A minibinder against a Bacillaceae cupin domain

The surface that the binder covers is made mostly of β-strands, with adjoining loops, and mixes exposed hydrophobic side chains with glutamates. It belongs to an (S)-ureidoglycine aminohydrolase cupin domain-containing protein from Bacillaceae, and the binder is an 83-residue miniprotein. All structures and outcomes described here come from prediction, and none has been tested experimentally.

Target sequence: MKGFIIKQMSWEKAKSLGIDTWEVWDSGPSVTEGEFPEQETCYFLEGELLVTVGDTVHLIQPNMLVSFPKGLPCKWEIPHYVKKAYKNNFEWE

Starting binder sequence: GGFNFSVPEAALELAREMFEAFKTLEPLFESEEERDLALKIFGKYRRQIYAGEPPKEDDEEFVKEFLEELLKELEELKKKANQ

In the starting model, the binder's N-terminal strand and the following loop lie along target T32, E33 and G34. Its first helix sets F19 against target E48, L50, L59 and P79, with polar contacts to E48 and H80 nearby. Its second helix covers target V31, L50, V57 and E77. Each step edits the parent sequence, meaning the best design so far, and is compared with it.

Step 1. With F42K and G43Y together in the second helix, the modelled interaction gets much weaker. In the parent, F42 rests on target L50 and V57, and G43 only grazes V57. The variant has no reliable placement, so its contacts are unknown. Lysine brings a charge to a hydrophobic patch and tyrosine adds bulk where there was no side chain, and either could be responsible. Both edits are dropped.

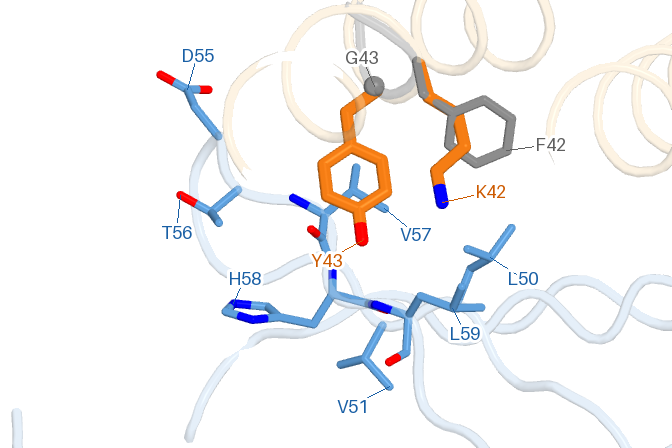
F42K and G43Y, overlaid on the parent's pose near target L50, V57 and L59, with old side chains in gray, new ones in orange and target residues in blue. Dashes in these pictures mark polar contacts in a single prediction; a bond that most other predictions lack is treated as absent in the text.

Step 2. The variant carrying R16M and F19I, both in the first helix, is predicted to bind worse. Binder R16 lies against target H80, while the ring of F19 spans target E48, L50, L59 and P79. The model cannot position the variant with confidence. A shorter, branched isoleucine may not cover what the ring does, but the simultaneous loss of arginine prevents a firm attribution. The parent stands.

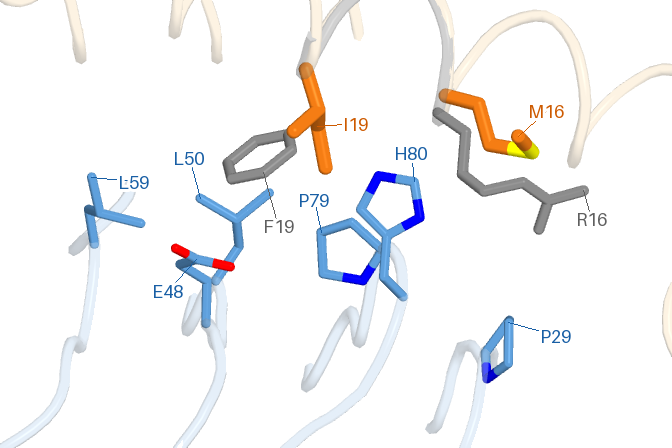
R16M and F19I, overlaid on the parent's pose near target E48, L50, L59, P79 and H80.

Step 3. Combining F5Y, in the loop after the strand, with L39A, in the second helix, weakens the modelled interaction. Binder F5 originally leans on target E33, and L39 sits at the fringe of target V57 and L59. No dependable bound arrangement emerges. The added hydroxyl might fit poorly, or the alanine might leave a gap in the packing. Neither edit is kept.

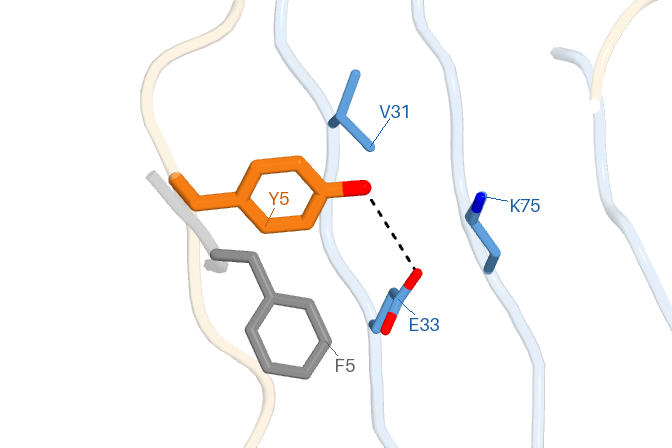
F5Y beside target V31, E33 and K75.

Step 4. Predicted binding is far worse with F3Y in the strand and K23N in the first helix. Binder F3 lies across target T32, E33 and G34, and K23 forms a salt bridge with target E48. Asparagine is short and neutral and cannot reproduce that charge pair. This is a plausible cause, although the variant's position is uncertain and the two edits are not separated here. Both are discarded.

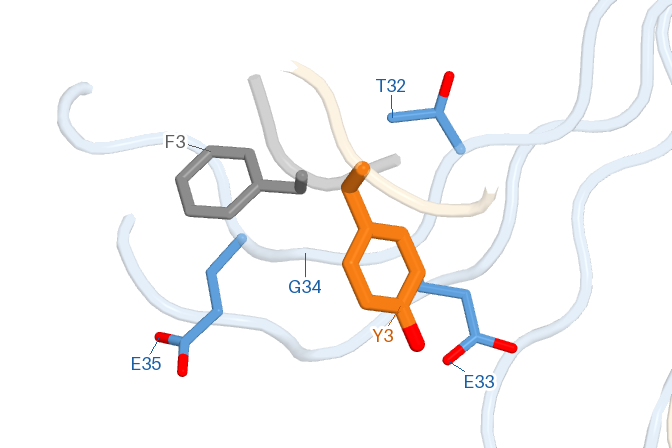
F3Y, overlaid on the parent's pose near target T32, E33, G34 and E35.

Step 5. R16I alone leaves predicted binding essentially unchanged. Where the arginine meets target H80, isoleucine settles against the neighbouring P79, and binder L12 loses its contact with target V31. One contact on this target loop appears to substitute for another, so a positive charge at binder position 16 does not seem essential in this background. The parent keeps its arginine.

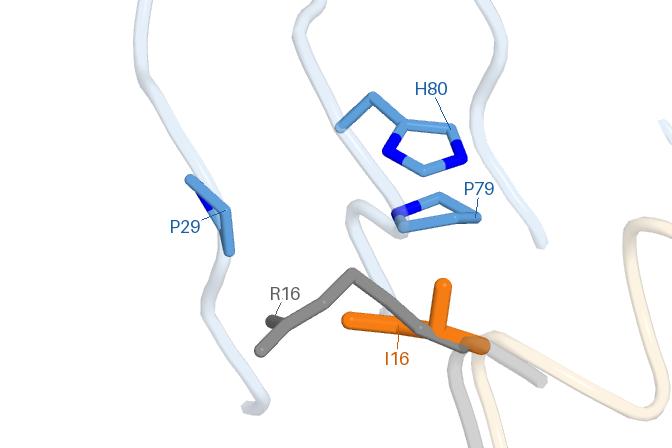
R16I near target P29, P79 and H80.

Step 6. After F22M, in the first helix, the modelled interaction is much weaker. Binder F22 makes only a glancing contact with target L59, and the methionine variant cannot be placed reliably. So small a contact does not explain so large a loss. The ring may instead support the binder's own fold, which a flexible methionine could do less well. F22 stays.

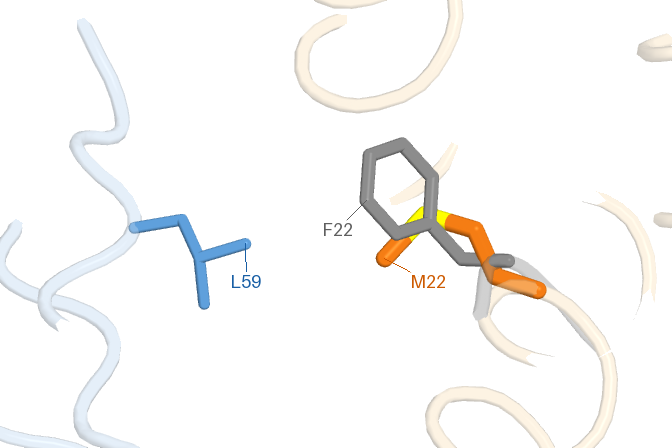
F22M next to target L59.

Step 7. The pair E20D and R46A, in the first and second helices respectively, is predicted to bind about as well as the parent. Aspartate keeps the hydrogen bond to target H80 but gives up the glutamate's packing against it. Alanine loses the salt bridge to target E77 and scarcely reaches that residue. Elsewhere, binder L12 gains contact with target S30 and binder L39 with target L59, while binder F5 leaves target E33. Gains and losses may be cancelling, and the pair is not adopted.

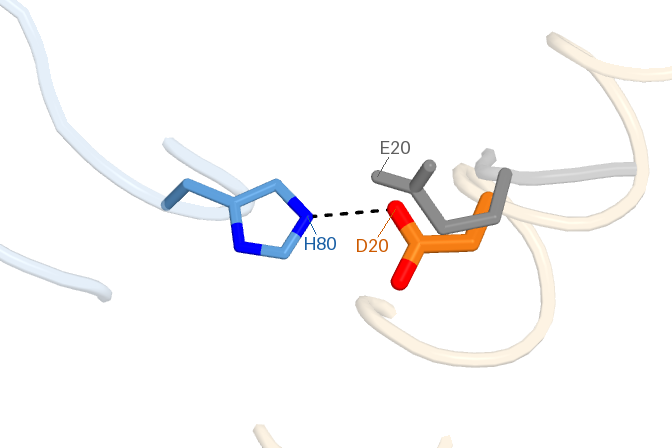
E20D beside target H80.

Step 8. With E20D on its own, the modelled interaction gets stronger. The hydrogen bond to target H80 again survives while the packing against it goes, so the contacts show no obvious gain. Being one carbon shorter, aspartate may hold that bond with less loss of freedom. Comparison with step 7 also suggests that R46A cancels the benefit, consistent with a useful salt bridge to target E77. E20D enters the parent sequence.

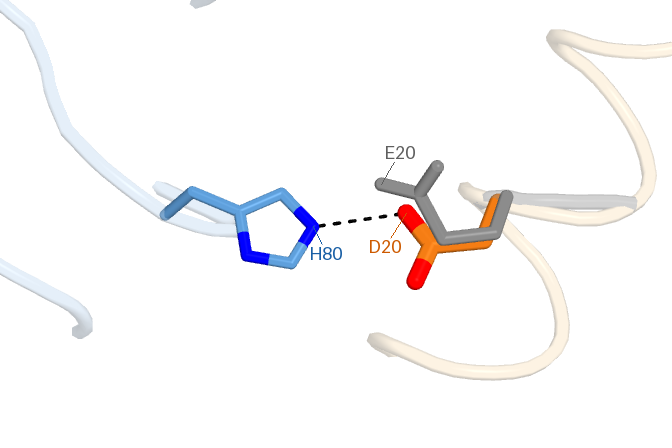
E20D facing target H80.

Step 9. F3Y, now alone, makes no appreciable difference to predicted binding. The phenylalanine's packing on target T32, E33 and G34 dwindles to a light touch between tyrosine and E33, which suggests that this packing contributes little. The result also points to K23N as the likelier cause of the loss in step 4, although the parent now differs at position 20. The edit is not retained.

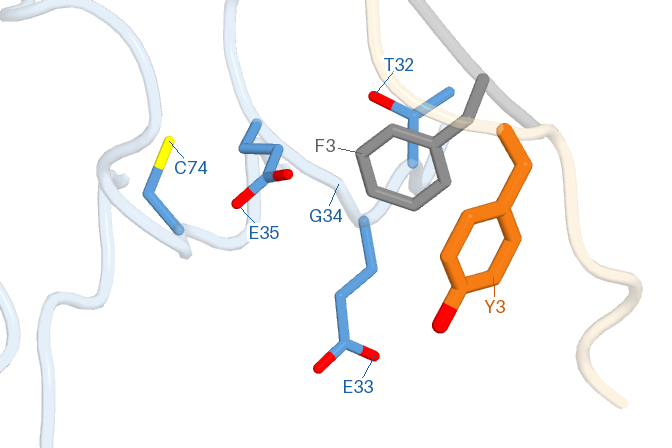
F3Y near target T32, E33, G34, E35 and C74.

Step 10. A design with F19L in the first helix and R35K in the second is predicted to bind far worse. In this parent, F19 contacts target E48, L50, L59, P79 and H80, whereas binder R35 merely brushes target L59 and Q61. No trustworthy complex is obtained. As in step 2, an aliphatic side chain replaces a well-surrounded ring, making F19L the more natural suspect, but R35K cannot be excluded. The parent is unchanged.

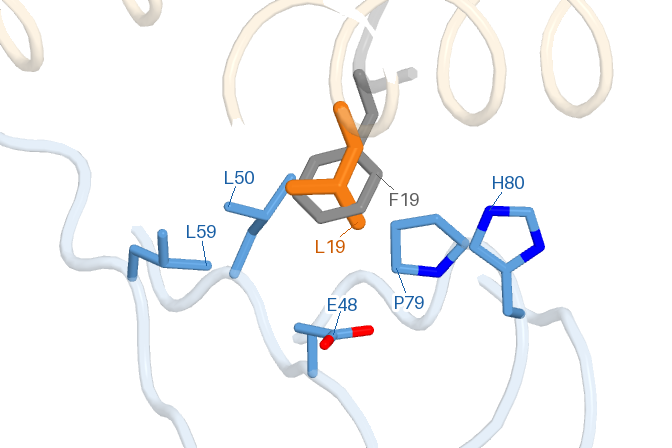
F19L among target E48, L50, L59, P79 and H80.

Step 11. G2K, in the strand, neither strengthens nor weakens the modelled interaction noticeably. Like the glycine, lysine makes only marginal contact with target E35. Although the charges are complementary, no salt bridge appears, perhaps because the flexible side chain remains in solvent. The edit is set aside.

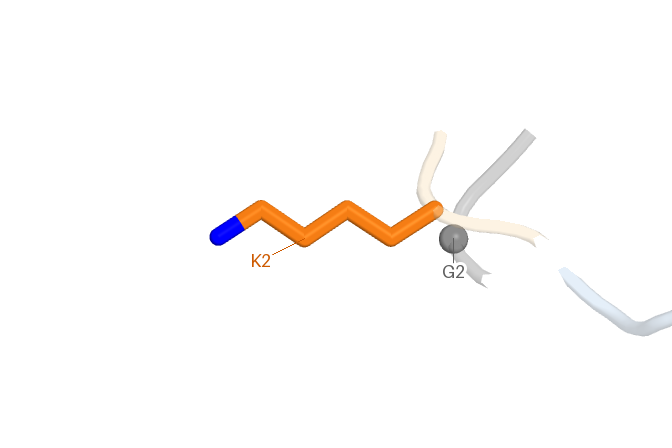
G2K, with no target residue close enough to be drawn.

Step 12. G2F gives a design that is predicted to bind better. Glycine only skirts target E35, whereas phenylalanine extends along target E33, G34, E35 and F36, though every contact is light in this model. Target G34 has no side chain and may leave room for a flat, nonpolar ring to lie against the strand, an opportunity that lysine apparently does not take. G2F joins E20D in the parent sequence.

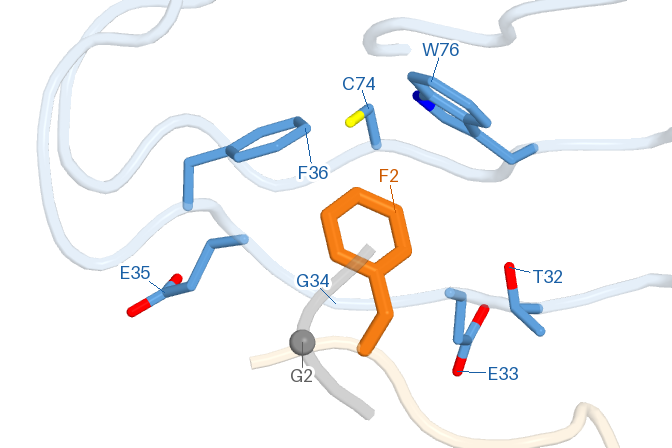
G2F near target T32 to F36, C74 and W76.

Step 13. When N4K in the strand accompanies L12Y in the first helix, the modelled interaction weakens sharply. Position 4 stays peripheral, shifting from target V31 and T32 to E33. Leucine 12 contacts target V31 alone, while tyrosine lies against P29, S30 and V31 and hydrogen bonds to the backbone of P29 and S30. Binder R47 gains contact with target D55, but binder R16 loses its hydrogen bond to the backbone of target P79. The larger ring may displace the helix, though the contacts do not clearly account for the loss and N4K may share in it. Both edits are rejected.

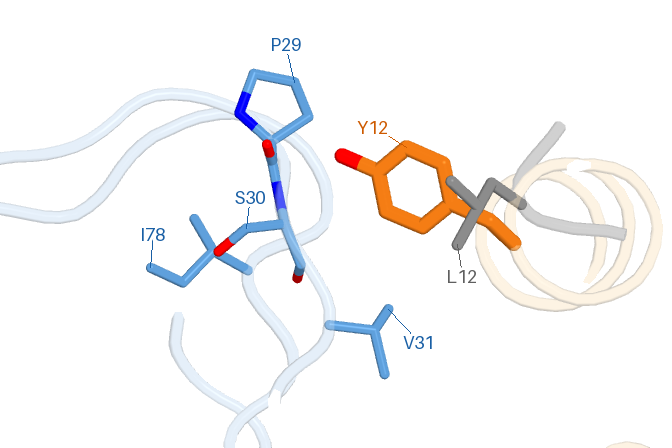
L12Y near target P29, S30, V31 and I78.

Step 14. G1P at the N-terminus, together with F19S, makes predicted binding much worse. Binder G1 only just reaches target E35 and P37, while F19 fills the site around target L50, L59 and P79. The variant's placement is unresolved, but a small, polar serine would leave that largely hydrophobic surface uncovered. This agrees with the other replacements of F19, although each comes with a second edit, here a proline that could constrain the strand. Neither edit goes forward.

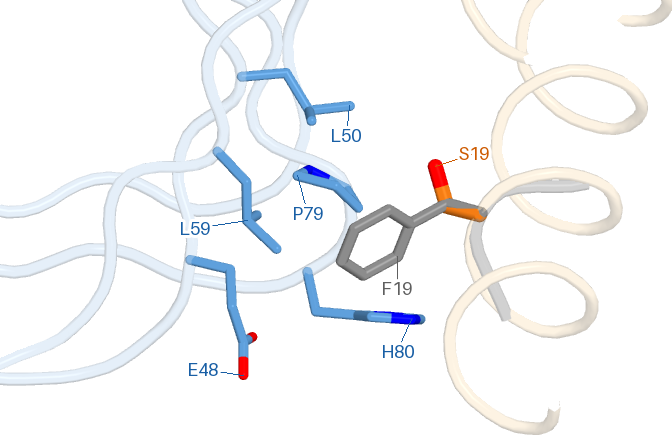
F19S, overlaid on the parent's pose near target E48, L50, L59, P79 and H80.

Step 15. The modelled interaction gets weaker with R16K. In the current parent, arginine lies against target P29, P79 and H80 and hydrogen bonds to the P79 backbone. Lysine keeps the charge but retains only the H80 contact. Since isoleucine reaches P79 and is tolerated in an earlier parent, engagement of that proline seems to matter more than charge. R16 remains.

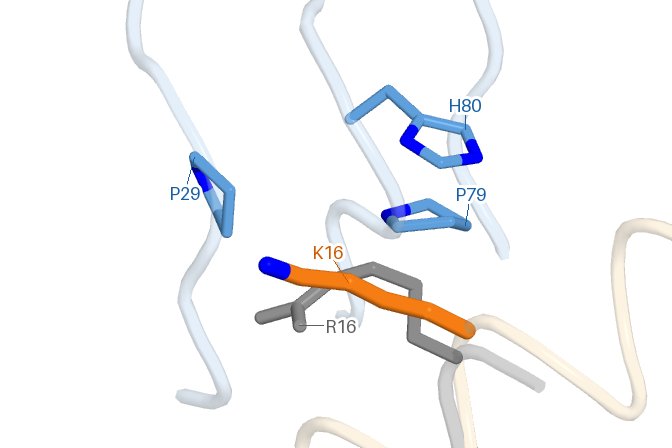
R16K beside target P29, P79 and H80.

Step 16. F3Y combined with F5L is predicted to bind better. In the parent, F3 now only skims target T32 and E33, and F5 rests on both. In the variant, the backbone of binder Y3 hydrogen bonds to that of target E33. Binder L5 forms a similar bond with target V31 and nestles against V31, E33 and K75. The pattern is that of β-strand pairing, which the smaller leucine may allow by letting the chains approach. F3Y alone is neutral in an earlier parent, but F5L is not tested separately, so the gain belongs to the pair. Both edits are carried forward.

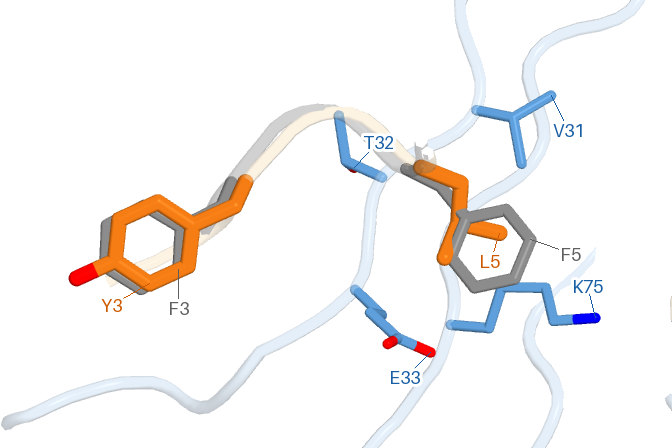
F3Y and F5L along target V31, T32, E33 and K75.

Step 17. F2Y lowers the predicted binding strength. In this parent, F2 is well seated against target T32 through F36, C74 and W76. Tyrosine abandons these contacts for target W25, while binder Y3 picks up packing on target E33 and G34. The site seems to suit a plain ring and to have no good place for the added hydroxyl. The parent keeps F2.

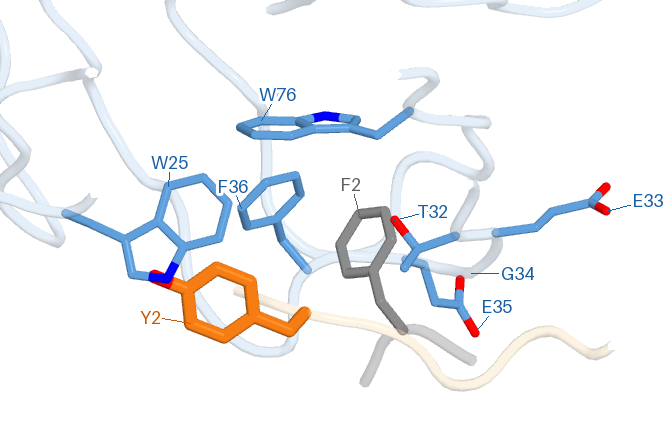
F2Y near target W25, T32 to F36 and W76.

Step 18. With E26Q, in the first helix, the modelled interaction stays about the same. Glutamine preserves the glutamate's hydrogen bond to target Q61, and binder K23 gains some packing on target E48. A neutral amide partner can bond to either side chain, which probably explains why the charge is dispensable. The edit is not adopted.

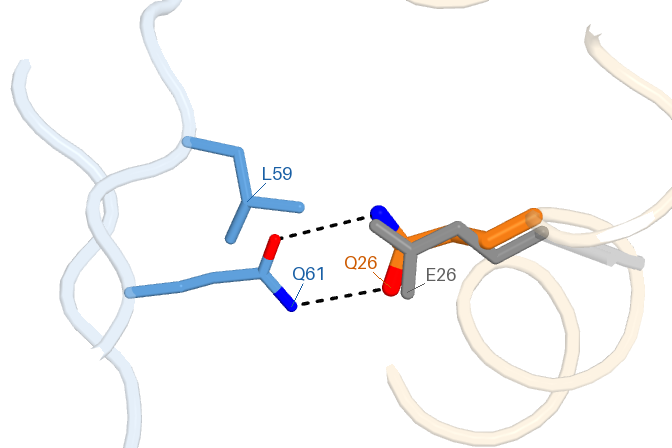
E26Q beside target L59 and Q61.

The best design is that of step 16, which differs from the start by G2F, F3Y, F5L and E20D. It is predicted to bind far better than the starting design, and its interface is modelled with confidence.

Final binder sequence: GFYNLSVPEAALELAREMFDAFKTLEPLFESEEERDLALKIFGKYRRQIYAGEPPKEDDEEFVKEFLEELLKELEELKKKANQ

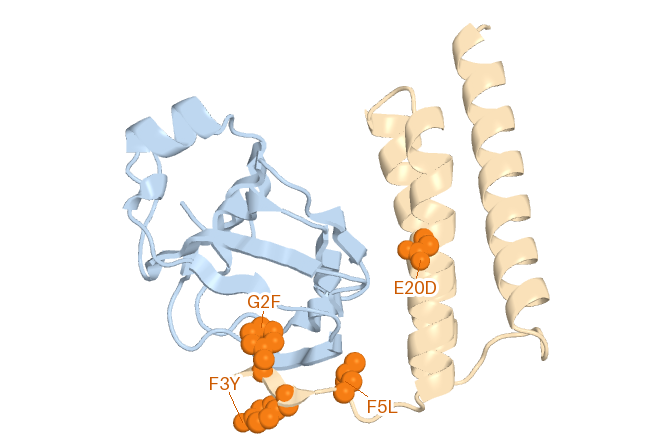
The final complex, with the target in pale blue, the binder in pale orange and the side chains that differ from the start as orange spheres.

The predictions favor a binder that pairs with the target strand, through backbone hydrogen bonds from binder positions 1, 3 and 5 to target E35, E33 and V31. They favor phenylalanine at position 2, reaching target F36, C74 and W76, followed by tyrosine at 3 and leucine at 5 in combination. On the helices, binder F19 and F42 cover the hydrophobic patch of target L50, V57, L59 and P79, although the evidence for both comes from paired edits. Binder L12 and Y50 cover target V31, with Y50 also bonding to E77 and never varied.

Around these nonpolar contacts, the models favor a short acid at binder position 20 for target H80, basic residues at 23 and 46 for target E48 and E77, and a side chain at 16 that engages target P79. Position 26 accepts either acid or amide opposite target Q61. The predictions argue against tyrosine at 2, lysine at 16 and methionine at 22 and, less directly, against giving up the rings at 19 and 42, removing the basic residues at 23 and 46, or enlarging the side chain at 12.